Student: The target is the polymer-forming cytoskeletal protein from Acidobacteriota.
Target sequence: MIGGRKGGGTLNGFLDRGARFEGTLTFEDTFRIDGVLKGKVVTKNELIIGDGAAIDAEIHVGRLSVSGNVRGVIYARERVEVHAGARLQAEIHTPSLLVEDGAVIQGPVETGPQVGRAPGTASDPAIPAISVSPAPKKS
Starting binder sequence: GLRLSDNFSEEDRRAARRFAELLRKEFGDDLEIEMSPEPREDGTNFEIRIRRKSEPEGDSLFLPNKEKGETAEEMFERFLRNLRR

Predicted structure:
Amino acid sequence: MIGGRKGGGTLNGFLDRGARFEGTLTFEDTFRIDGVLKGKVVTKNELIIGDGAAIDAEIHVGRLSVSGNVRGVIYARERVEVHAGARLQAEIHTPSLLVEDGAVIQGPVETGPQVGRAPGTASDPAIPAISVSPAPKKS
Amino acid sequence: GLRLSDNFSEEDRRAARRFAELLRKEFGDDLEIEMSPEPREDGTNFEIRIRRKSEPEGDSLFLPNKEKGETAEEMFERFLRNLRR
């Protein structure tokens, strides 16, 4: 829906290094995180987690590429790629998992055909637009 | 249009207006842009939402960070480079 927009060029969202977000992130295209995210991510498409990122989340995606730090649970319906330098302390569910030399995964891993859905969901809800909440006020 | 929240500094406001002009020249003049700074001890996070008037549900979110010692112009230049990747 958002990816390949009519008119001008595609504007893929991103969370910059040094930025922090807490809440539920939904999107239709590729989104890149280089900062800190806590909460939940939902998309049918691709999430890219950069080498400086720190994620603590329940992640529901089509494809996931990880070079940074992730805690939580990952459901990827198509593929997870874990690049060198990545550290995952997470439960991973995906039909396809690629792990580069030097990557660290600490947690249960489930692979196979038709893996990559959260329990109790027959299909993901439609994801019409990016939805975020402002970061919590620091005290 | 361009909406800037009330908590922008005047210097950052000027930089944001120049950036919005550049963004419209590169990506079209049908953009609606909203920006809010969120200052922190180690920098300033910005929440930037960009939408085309013809696609009200096509909102794109960008969360750039202005580092301590960095000007808003430098941060927006980096933002533009990130948009092109």

Tutor: All structures and effects discussed here are computed: each effect comes from a structure model's view of the interface, and no experiment has confirmed any of them.

Student: With the starting binder as the reference, the first candidate combines p.Glu47Arg, p.Arg78Thr and p.Phe79Gly. Glu47, on strand 3, has no steady target contact. On helix 2, Arg78 forms a salt bridge with the target's Asp16, and Phe79 lies against the target's Phe14. What happens?

Tutor: The trio is predicted to diminish binding, so the reference stays. The model finds no settled placement for this candidate, so its new contacts can't be read. A likely factor is that threonine has no charge to pair with Asp16 and glycine has no side chain to cover Phe14, but the three effects can't be separated.

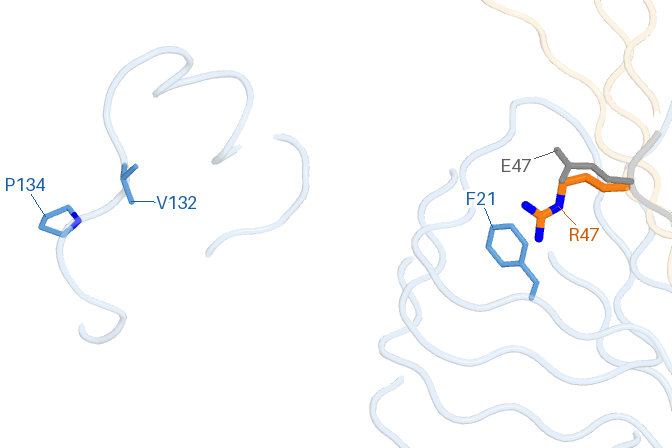
Close-up of p.Glu47Arg, with the old side chain gray, the new one orange and the target's Phe21, Val132 and Pro134 blue. These views use one predicted model apiece and draw its polar contacts as dashes; the discussion ignores those that don't recur across predictions.

Student: Now take helix 2 alone, with the single substitution p.Phe79Glu. The old phenylalanine rests on the target's Phe14. Does a glutamate serve there?

Tutor: It is expected to reduce affinity, and the reference is unchanged. Again the model settles on no clear pose. Since this is a single change, the loss belongs to position 79: a charged side chain is probably a poor partner for the aromatic Phe14.

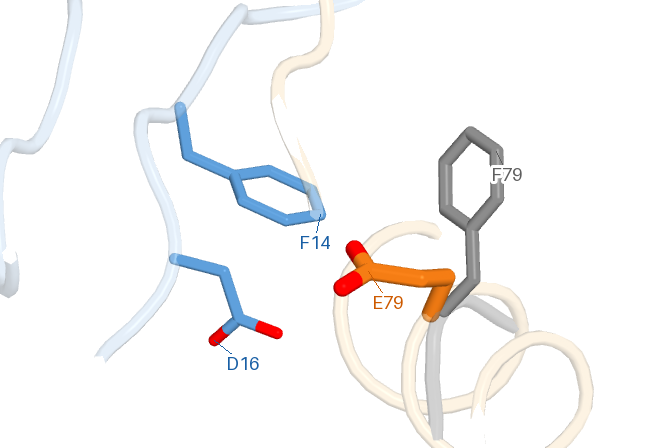
Close-up of p.Phe79Glu beside the target's Phe14 and Asp16.

Student: The next candidate carries p.Arg40Glu, p.Asn45Ile and p.Leu63Ile. Arg40, on strand 2, lies against the target's Arg20 despite their like charges. Asn45, on strand 3, touches Ala19, and its side chain hydrogen-bonds to the backbone of Arg20. Leu63, on strand 4, pairs through its backbone with Phe14 and Asp16 while its side chain covers Leu15 and Phe21. Would an opposite charge at 40 help?

Tutor: Not in this company: the candidate is predicted to diminish binding, and the reference holds. No reliable pose emerges, so whether Glu40 meets Arg20 is unknown. One plausible cost is at 45, where isoleucine's side chain can't make the hydrogen bond that asparagine's does.

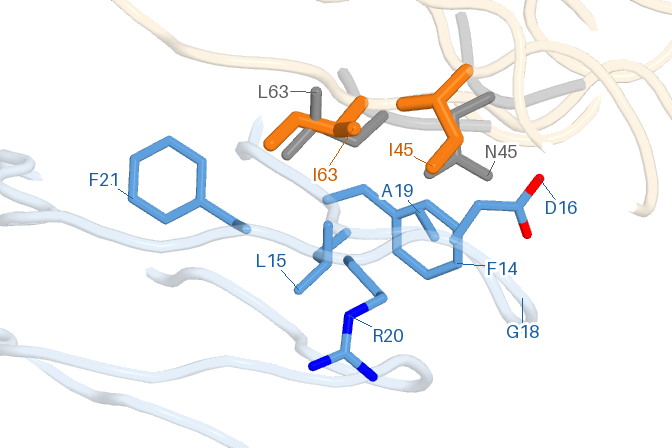
Close-up of p.Leu63Ile and p.Asn45Ile, with target residues including Phe14, Asp16, Arg20 and Phe21.

Student: Strand 3 also holds Arg52, whose side chain lies along the target's Gly8. What does p.Arg52Ser do on its own?

Tutor: Affinity is expected to be reduced, so the reference remains. The new serine has no dependable placement. It is shorter and uncharged, so it may simply cover less of the target's glycine-rich stretch.

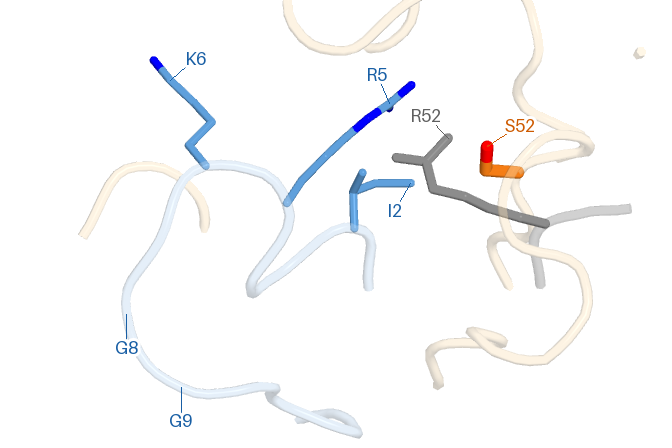
Close-up of p.Arg52Ser near the target's Ile2, Arg5, Lys6, Gly8 and Gly9.

Student: Another candidate joins p.Glu57Tyr, p.Leu61Ser and p.Phe62Tyr. Glu57 sits in a loop without steady contact. On strand 4, Leu61 pairs backbone to backbone with the target's Phe14, and Phe62 covers Leu11, Asn12, Gly13 and Phe14.

Tutor: Here the model predicts a large drop in binding. The reference is kept, and the candidate's contacts can't be trusted. Serine and tyrosine both put hydroxyls where strand 4 had purely nonpolar side chains, which may suit this surface poorly, though no single change can be blamed.

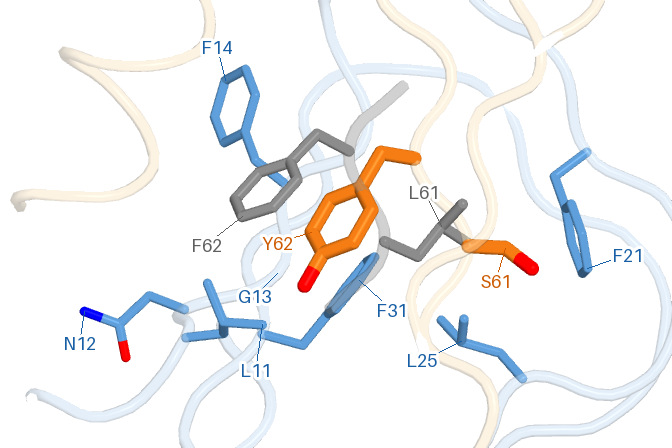
Close-up of p.Phe62Tyr and p.Leu61Ser, with target residues including Leu11, Phe14, Leu25 and Phe31.

Student: Back to position 63, this time with p.Leu63Phe alone. The leucine touches the target's Leu15 and Phe21, and its backbone pairs with Phe14 and Asp16. Is there room for a ring?

Tutor: It appears so: this substitution is predicted to boost binding greatly, and it becomes the new reference. Phe63 keeps every contact leucine had and adds the target's Phe31. The larger aromatic side chain probably covers more of this nonpolar patch.

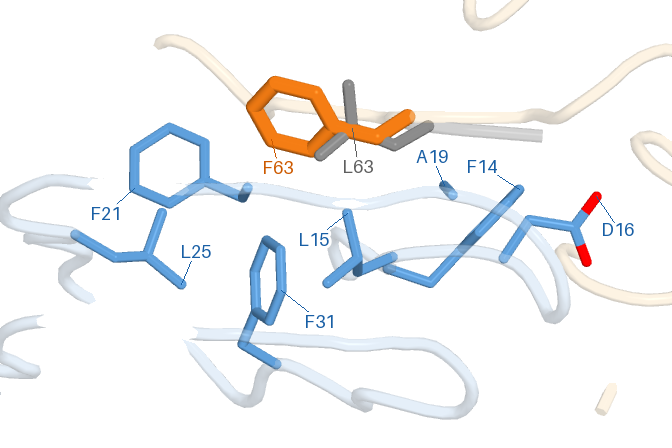
Close-up of p.Leu63Phe near the target's Leu15, Phe21, Leu25 and Phe31.

Student: On the Phe63 reference, consider p.Phe62Leu, p.Pro64Asn and p.Leu83Phe. Phe62 covers the target's Leu11 to Phe14, Pro64 makes only light contact with Phe14 and Asp16, and Leu83, on helix 2, touches Leu11 and Phe14.

Tutor: Affinity is expected to be sharply reduced, so Phe63 alone remains the reference. The binder shifts. Leu62 now meets Ile2, Gly13 and Phe14, Asn64 lightly meets Asp16 and Ala19, and Phe83 meets Ile2 and Phe14. Contacts with Ile130 appear, but Asn45 loses Ala19 and its bond to Gly18, and Asn65 loses its backbone hydrogen bond to Asp16. Those losses may outweigh the gains; which substitution causes them is unclear.

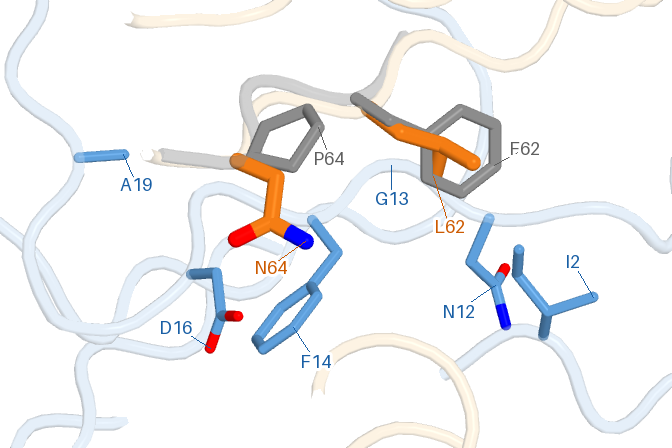
Close-up of p.Phe62Leu and p.Pro64Asn, with the old binder laid onto the new pose, near target residues including Ile2, Phe14 and Asp16.

Student: What about p.Gly28Gln, p.Asn45Thr and p.Asn65Asp together? Gly28 is a loop residue with no steady contact. Asn45 touches Ala19, and its side chain bonds to the backbones of the target's Gly18 and Arg20. Asn65, on strand 4, touches Gly18 and Ala19 and has a backbone hydrogen bond to Asp16.

Tutor: This set is predicted to diminish binding severely, leaving the reference in place. The pose is too uncertain to show new contacts. Asp65 would bring a negative charge near the target's Asp16, a likely source of repulsion, but its share of the loss isn't isolated.

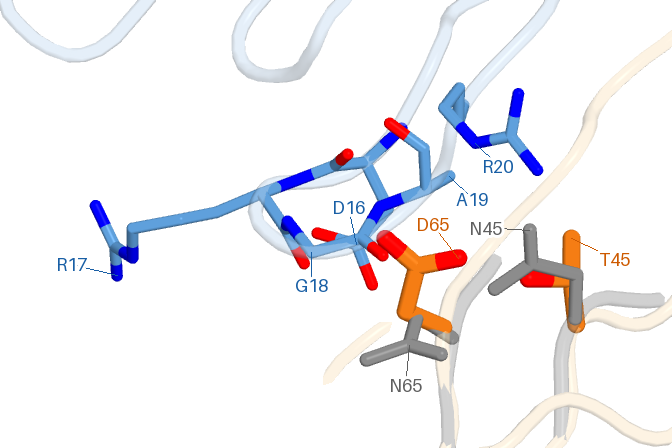
Close-up of p.Asn65Asp and p.Asn45Thr, laid onto the earlier design's pose, near the target's Asp16 to Arg20.

Student: Positions 45 and 83 return in p.Asn45Gln, p.Ser60Lys and p.Leu83Tyr. Asn45 has the contacts just described. Ser60, on strand 4, hydrogen-bonds through its side chain to the backbone of the target's Leu11, and Leu83 touches Leu11 and Phe14.

Tutor: Together they are expected to enhance affinity by a wide margin, and all three are carried forward. Gln45 touches Ala19 and Arg20 and keeps the bond to Arg20's backbone, Lys60 only grazes Leu11, and Tyr83 touches Phe14. Glutamine's extra length may help it reach Arg20, but the contacts alone don't account for so large a gain or say which change drives it.

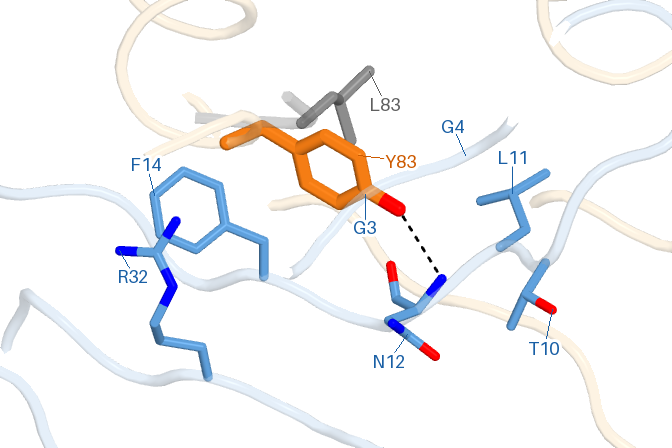
Close-up of p.Leu83Tyr, with target residues including Leu11, Asn12, Phe14 and Arg32.

Student: Then p.Tyr83Phe is a neat test, since it removes only a hydroxyl. Tyr83 touches the target's Phe14. Does that hydroxyl matter?

Tutor: Apparently a great deal: binding is predicted to fall steeply, and Tyr83 stays in the reference. Phe83 touches both Leu11 and Phe14, so nonpolar contact isn't what is missing there, although the neighboring Asn82 loses Phe14. The polar hydroxyl is the likely reason, even though the reference model shows no hydrogen bond from it at this stage.

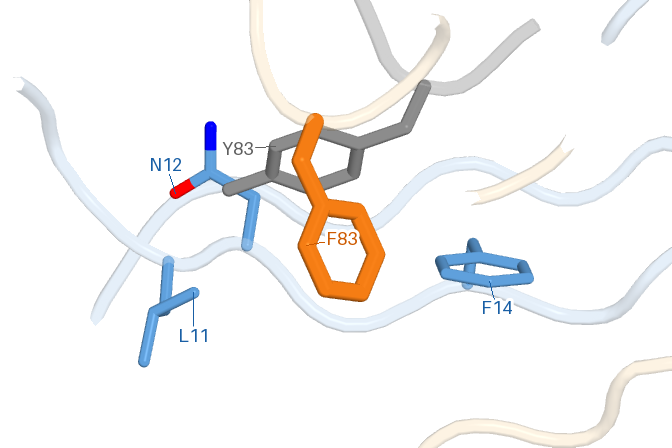
Close-up of p.Tyr83Phe, with the old binder laid onto the new pose, near the target's Leu11, Asn12 and Phe14.

Student: On strand 4, Pro64 makes only a light contact with the target's Asp16. What does p.Pro64Met do alone?

Tutor: It is expected to reduce affinity, so proline stays. Met64 does gain fuller contact with Phe14 and Asp16, but the pose shifts and Phe79 loses its contact with Asp16. That loss may offset the gain; more contact at one position doesn't guarantee a better interface.

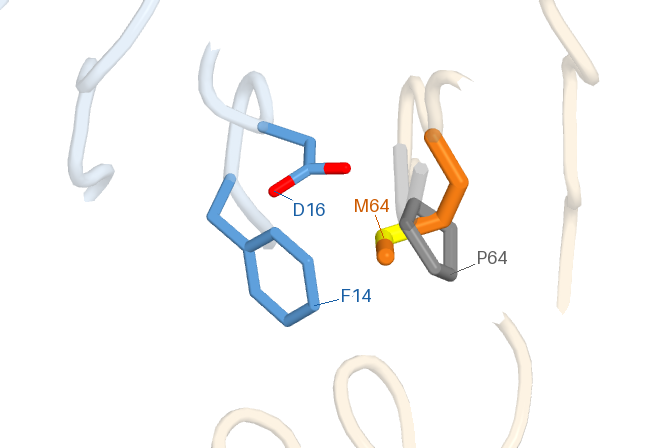
Close-up of p.Pro64Met beside the target's Phe14 and Asp16.

Student: Suppose p.Pro64Met comes with p.Asn65Leu and p.Arg84Tyr. Asn65 touches the target's Gly18 and Ala19, while Arg84, on helix 2, only brushes Ile2.

Tutor: In that company the prediction is for enhanced binding, and this candidate becomes the reference. Met64 again meets Phe14 and Asp16, Leu65 touches Gly18, Tyr84 lightly meets Met1, and Lys60 gains a side-chain hydrogen bond to Leu11's backbone. As methionine alone is unfavorable, the benefit seems to depend on Leu65, Tyr84 or both; the contacts don't say which.

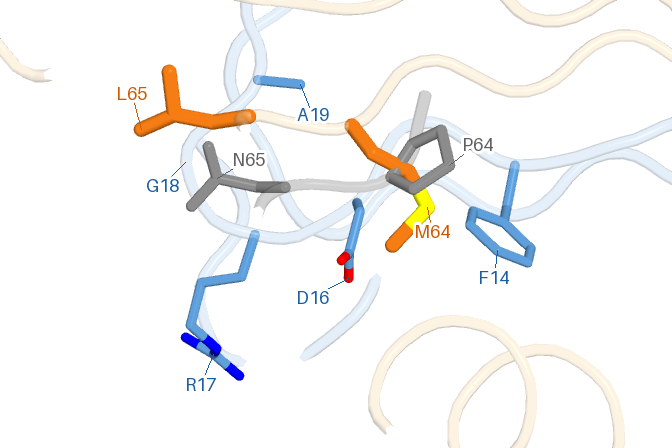
Close-up of p.Asn65Leu and p.Pro64Met near the target's Phe14, Asp16, Arg17, Gly18 and Ala19.

Student: From that reference, try p.Leu61Arg, p.Phe63Ile and p.Arg85Glu. Leu61 pairs by backbone with the target's Asn12 and Phe14 and touches Ile130 and Val132. Phe63 pairs with Phe14 and Asp16 and covers Leu15, Phe21 and Val132. Arg85, in the loop near the end, sits by Arg32 but forms a salt bridge with Asp34.

Tutor: A large loss of affinity is expected, and the reference stands. Arg61 loses the Asn12 pairing and both nonpolar contacts, touching Leu25 instead. Ile63 loses Val132, and Glu85 has no steady contact. Glutamate shares Asp34's negative charge, so it can't replace that salt bridge, but the damage is shared among three changes.

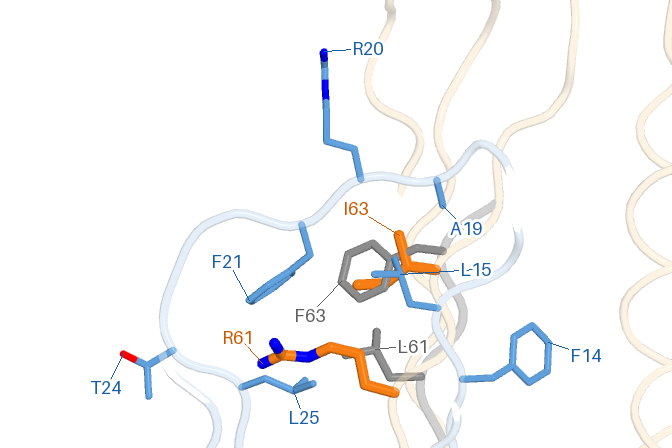
Close-up of p.Phe63Ile and p.Leu61Arg, with target residues including Phe14, Leu15, Phe21 and Leu25.

Student: Next come p.Glu55Ser, p.Phe62Met and p.Leu65Gln. Glu55, in a loop, lightly meets the target's Gly3; Phe62 covers Gly13 and Phe14; Leu65 touches Gly18.

Tutor: Binding is predicted to be greatly diminished, so nothing is carried forward. Ser55 has no steady contact, Met62 swaps Gly13 and Phe14 for Leu11, and Gln65 touches Gly18 and Ala19. With the shift, Met64 and Asn82 also lose Phe14. Losing the aromatic ring at 62 is a plausible contributor, but it isn't tested alone.

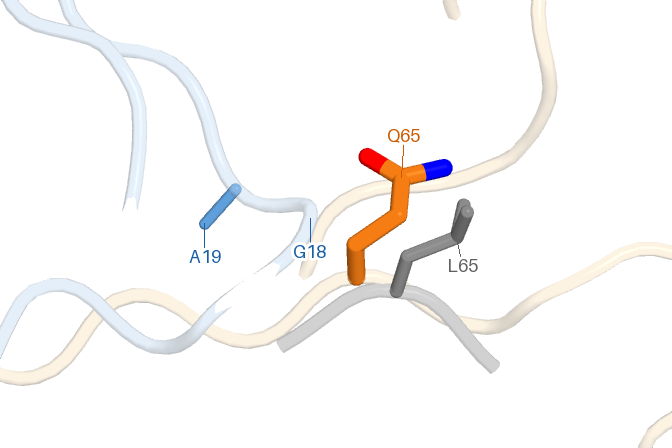
Close-up of p.Leu65Gln beside the target's Gly18 and Ala19.

Student: And p.Gln45Asn, p.Lys60Pro and p.Tyr83Leu? Gln45 touches Ala19 and Arg20 and bonds to Arg20's backbone. Lys60 touches Ile2 and Asn12 and bonds to Leu11's backbone. Tyr83 now hydrogen-bonds through its side chain to the backbones of the target's Met1 and Ile2, touching both and Leu11.

Tutor: The combination is expected to reduce affinity drastically, and the reference is retained. Asn45 and Pro60 have no steady contact, and Leu83 keeps only Leu11. Leucine has no polar group to replace tyrosine's hydrogen bonds, a likely part of the loss.

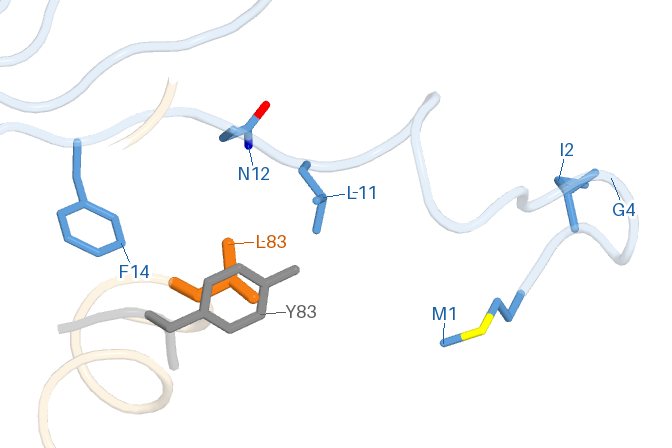
Close-up of p.Tyr83Leu, with target residues including Met1, Ile2, Leu11 and Phe14.

Student: If a hydroxyl matters at 83, what about one at 63? In p.Phe63Tyr, the old ring covers the target's Leu15, Phe21 and Val132, and the backbone pairs with Phe14 and Asp16.

Tutor: Affinity is predicted to stay essentially level, so the reference keeps Phe63. Tyr63 retains the backbone pairing, Leu15 and Phe21, but loses Val132. The shared aromatic ring probably explains why so little changes.

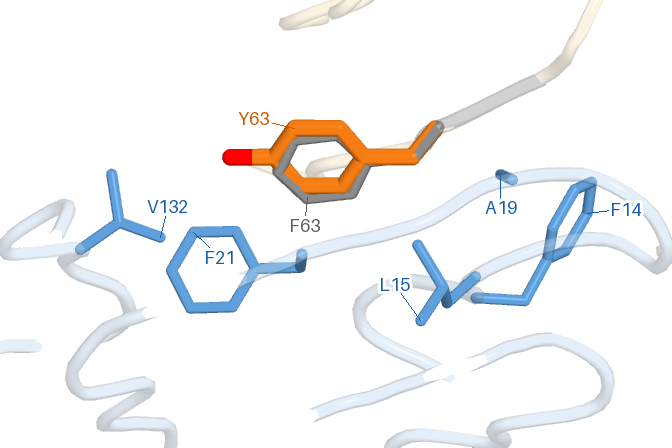
Close-up of p.Phe63Tyr near the target's Phe14, Leu15, Ala19, Phe21 and Val132.

Student: Which design is best overall, and what does it teach about this target?

Tutor: The best is the reference with Gln45, Lys60, Phe63, Met64, Leu65, Tyr83 and Tyr84, predicted to bind far more strongly than the starting binder.
Final binder sequence: GLRLSDNFSEEDRRAARRFAELLRKEFGDDLEIEMSPEPREDGTQFEIRIRRKSEPEGDKLFFMLKEKGETAEEMFERFLRNYYR

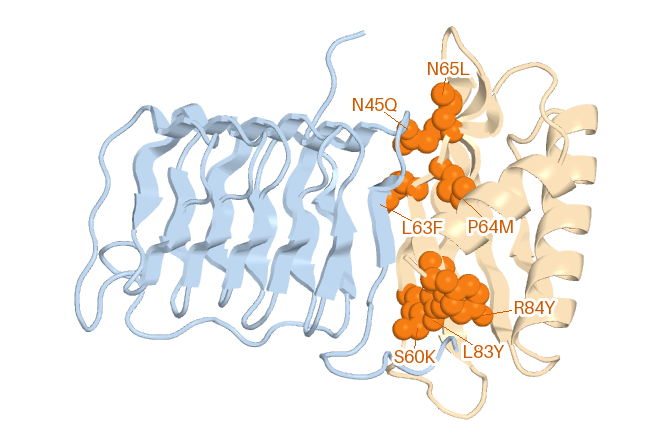
The whole final complex, with the target pale blue, the binder pale orange and side chains that differ from the start shown as orange spheres.

Tutor: The predictions favor a binder strand that pairs with the target's Asn12 to Asp16 and carries nonpolar side chains. Position 63 wants an aromatic ring over Leu15 and Phe21; phenylalanine and tyrosine score alike. Leucine at 61 and phenylalanine at 62 look worth keeping, though their replacements are only tried in groups.

On helix 2, position 79 wants a nonpolar ring against Phe14, not a charge. Position 83 wants tyrosine, whose hydroxyl seems to matter. Arg78 and Arg85 offer positive charge to Asp16 and Asp34, and are best kept, with the caution that neither is tested alone. On strand 3, Arg52 merits keeping, and glutamine at 45 looks suitable for the edge near Arg20.

Lys60 also belongs to the best design, but its own effect is unproven. Methionine at 64 is favored only alongside Leu65 and Tyr84. What to avoid is charge against Phe14, loss of the ring at 63, and judging a substitution by its local contacts alone.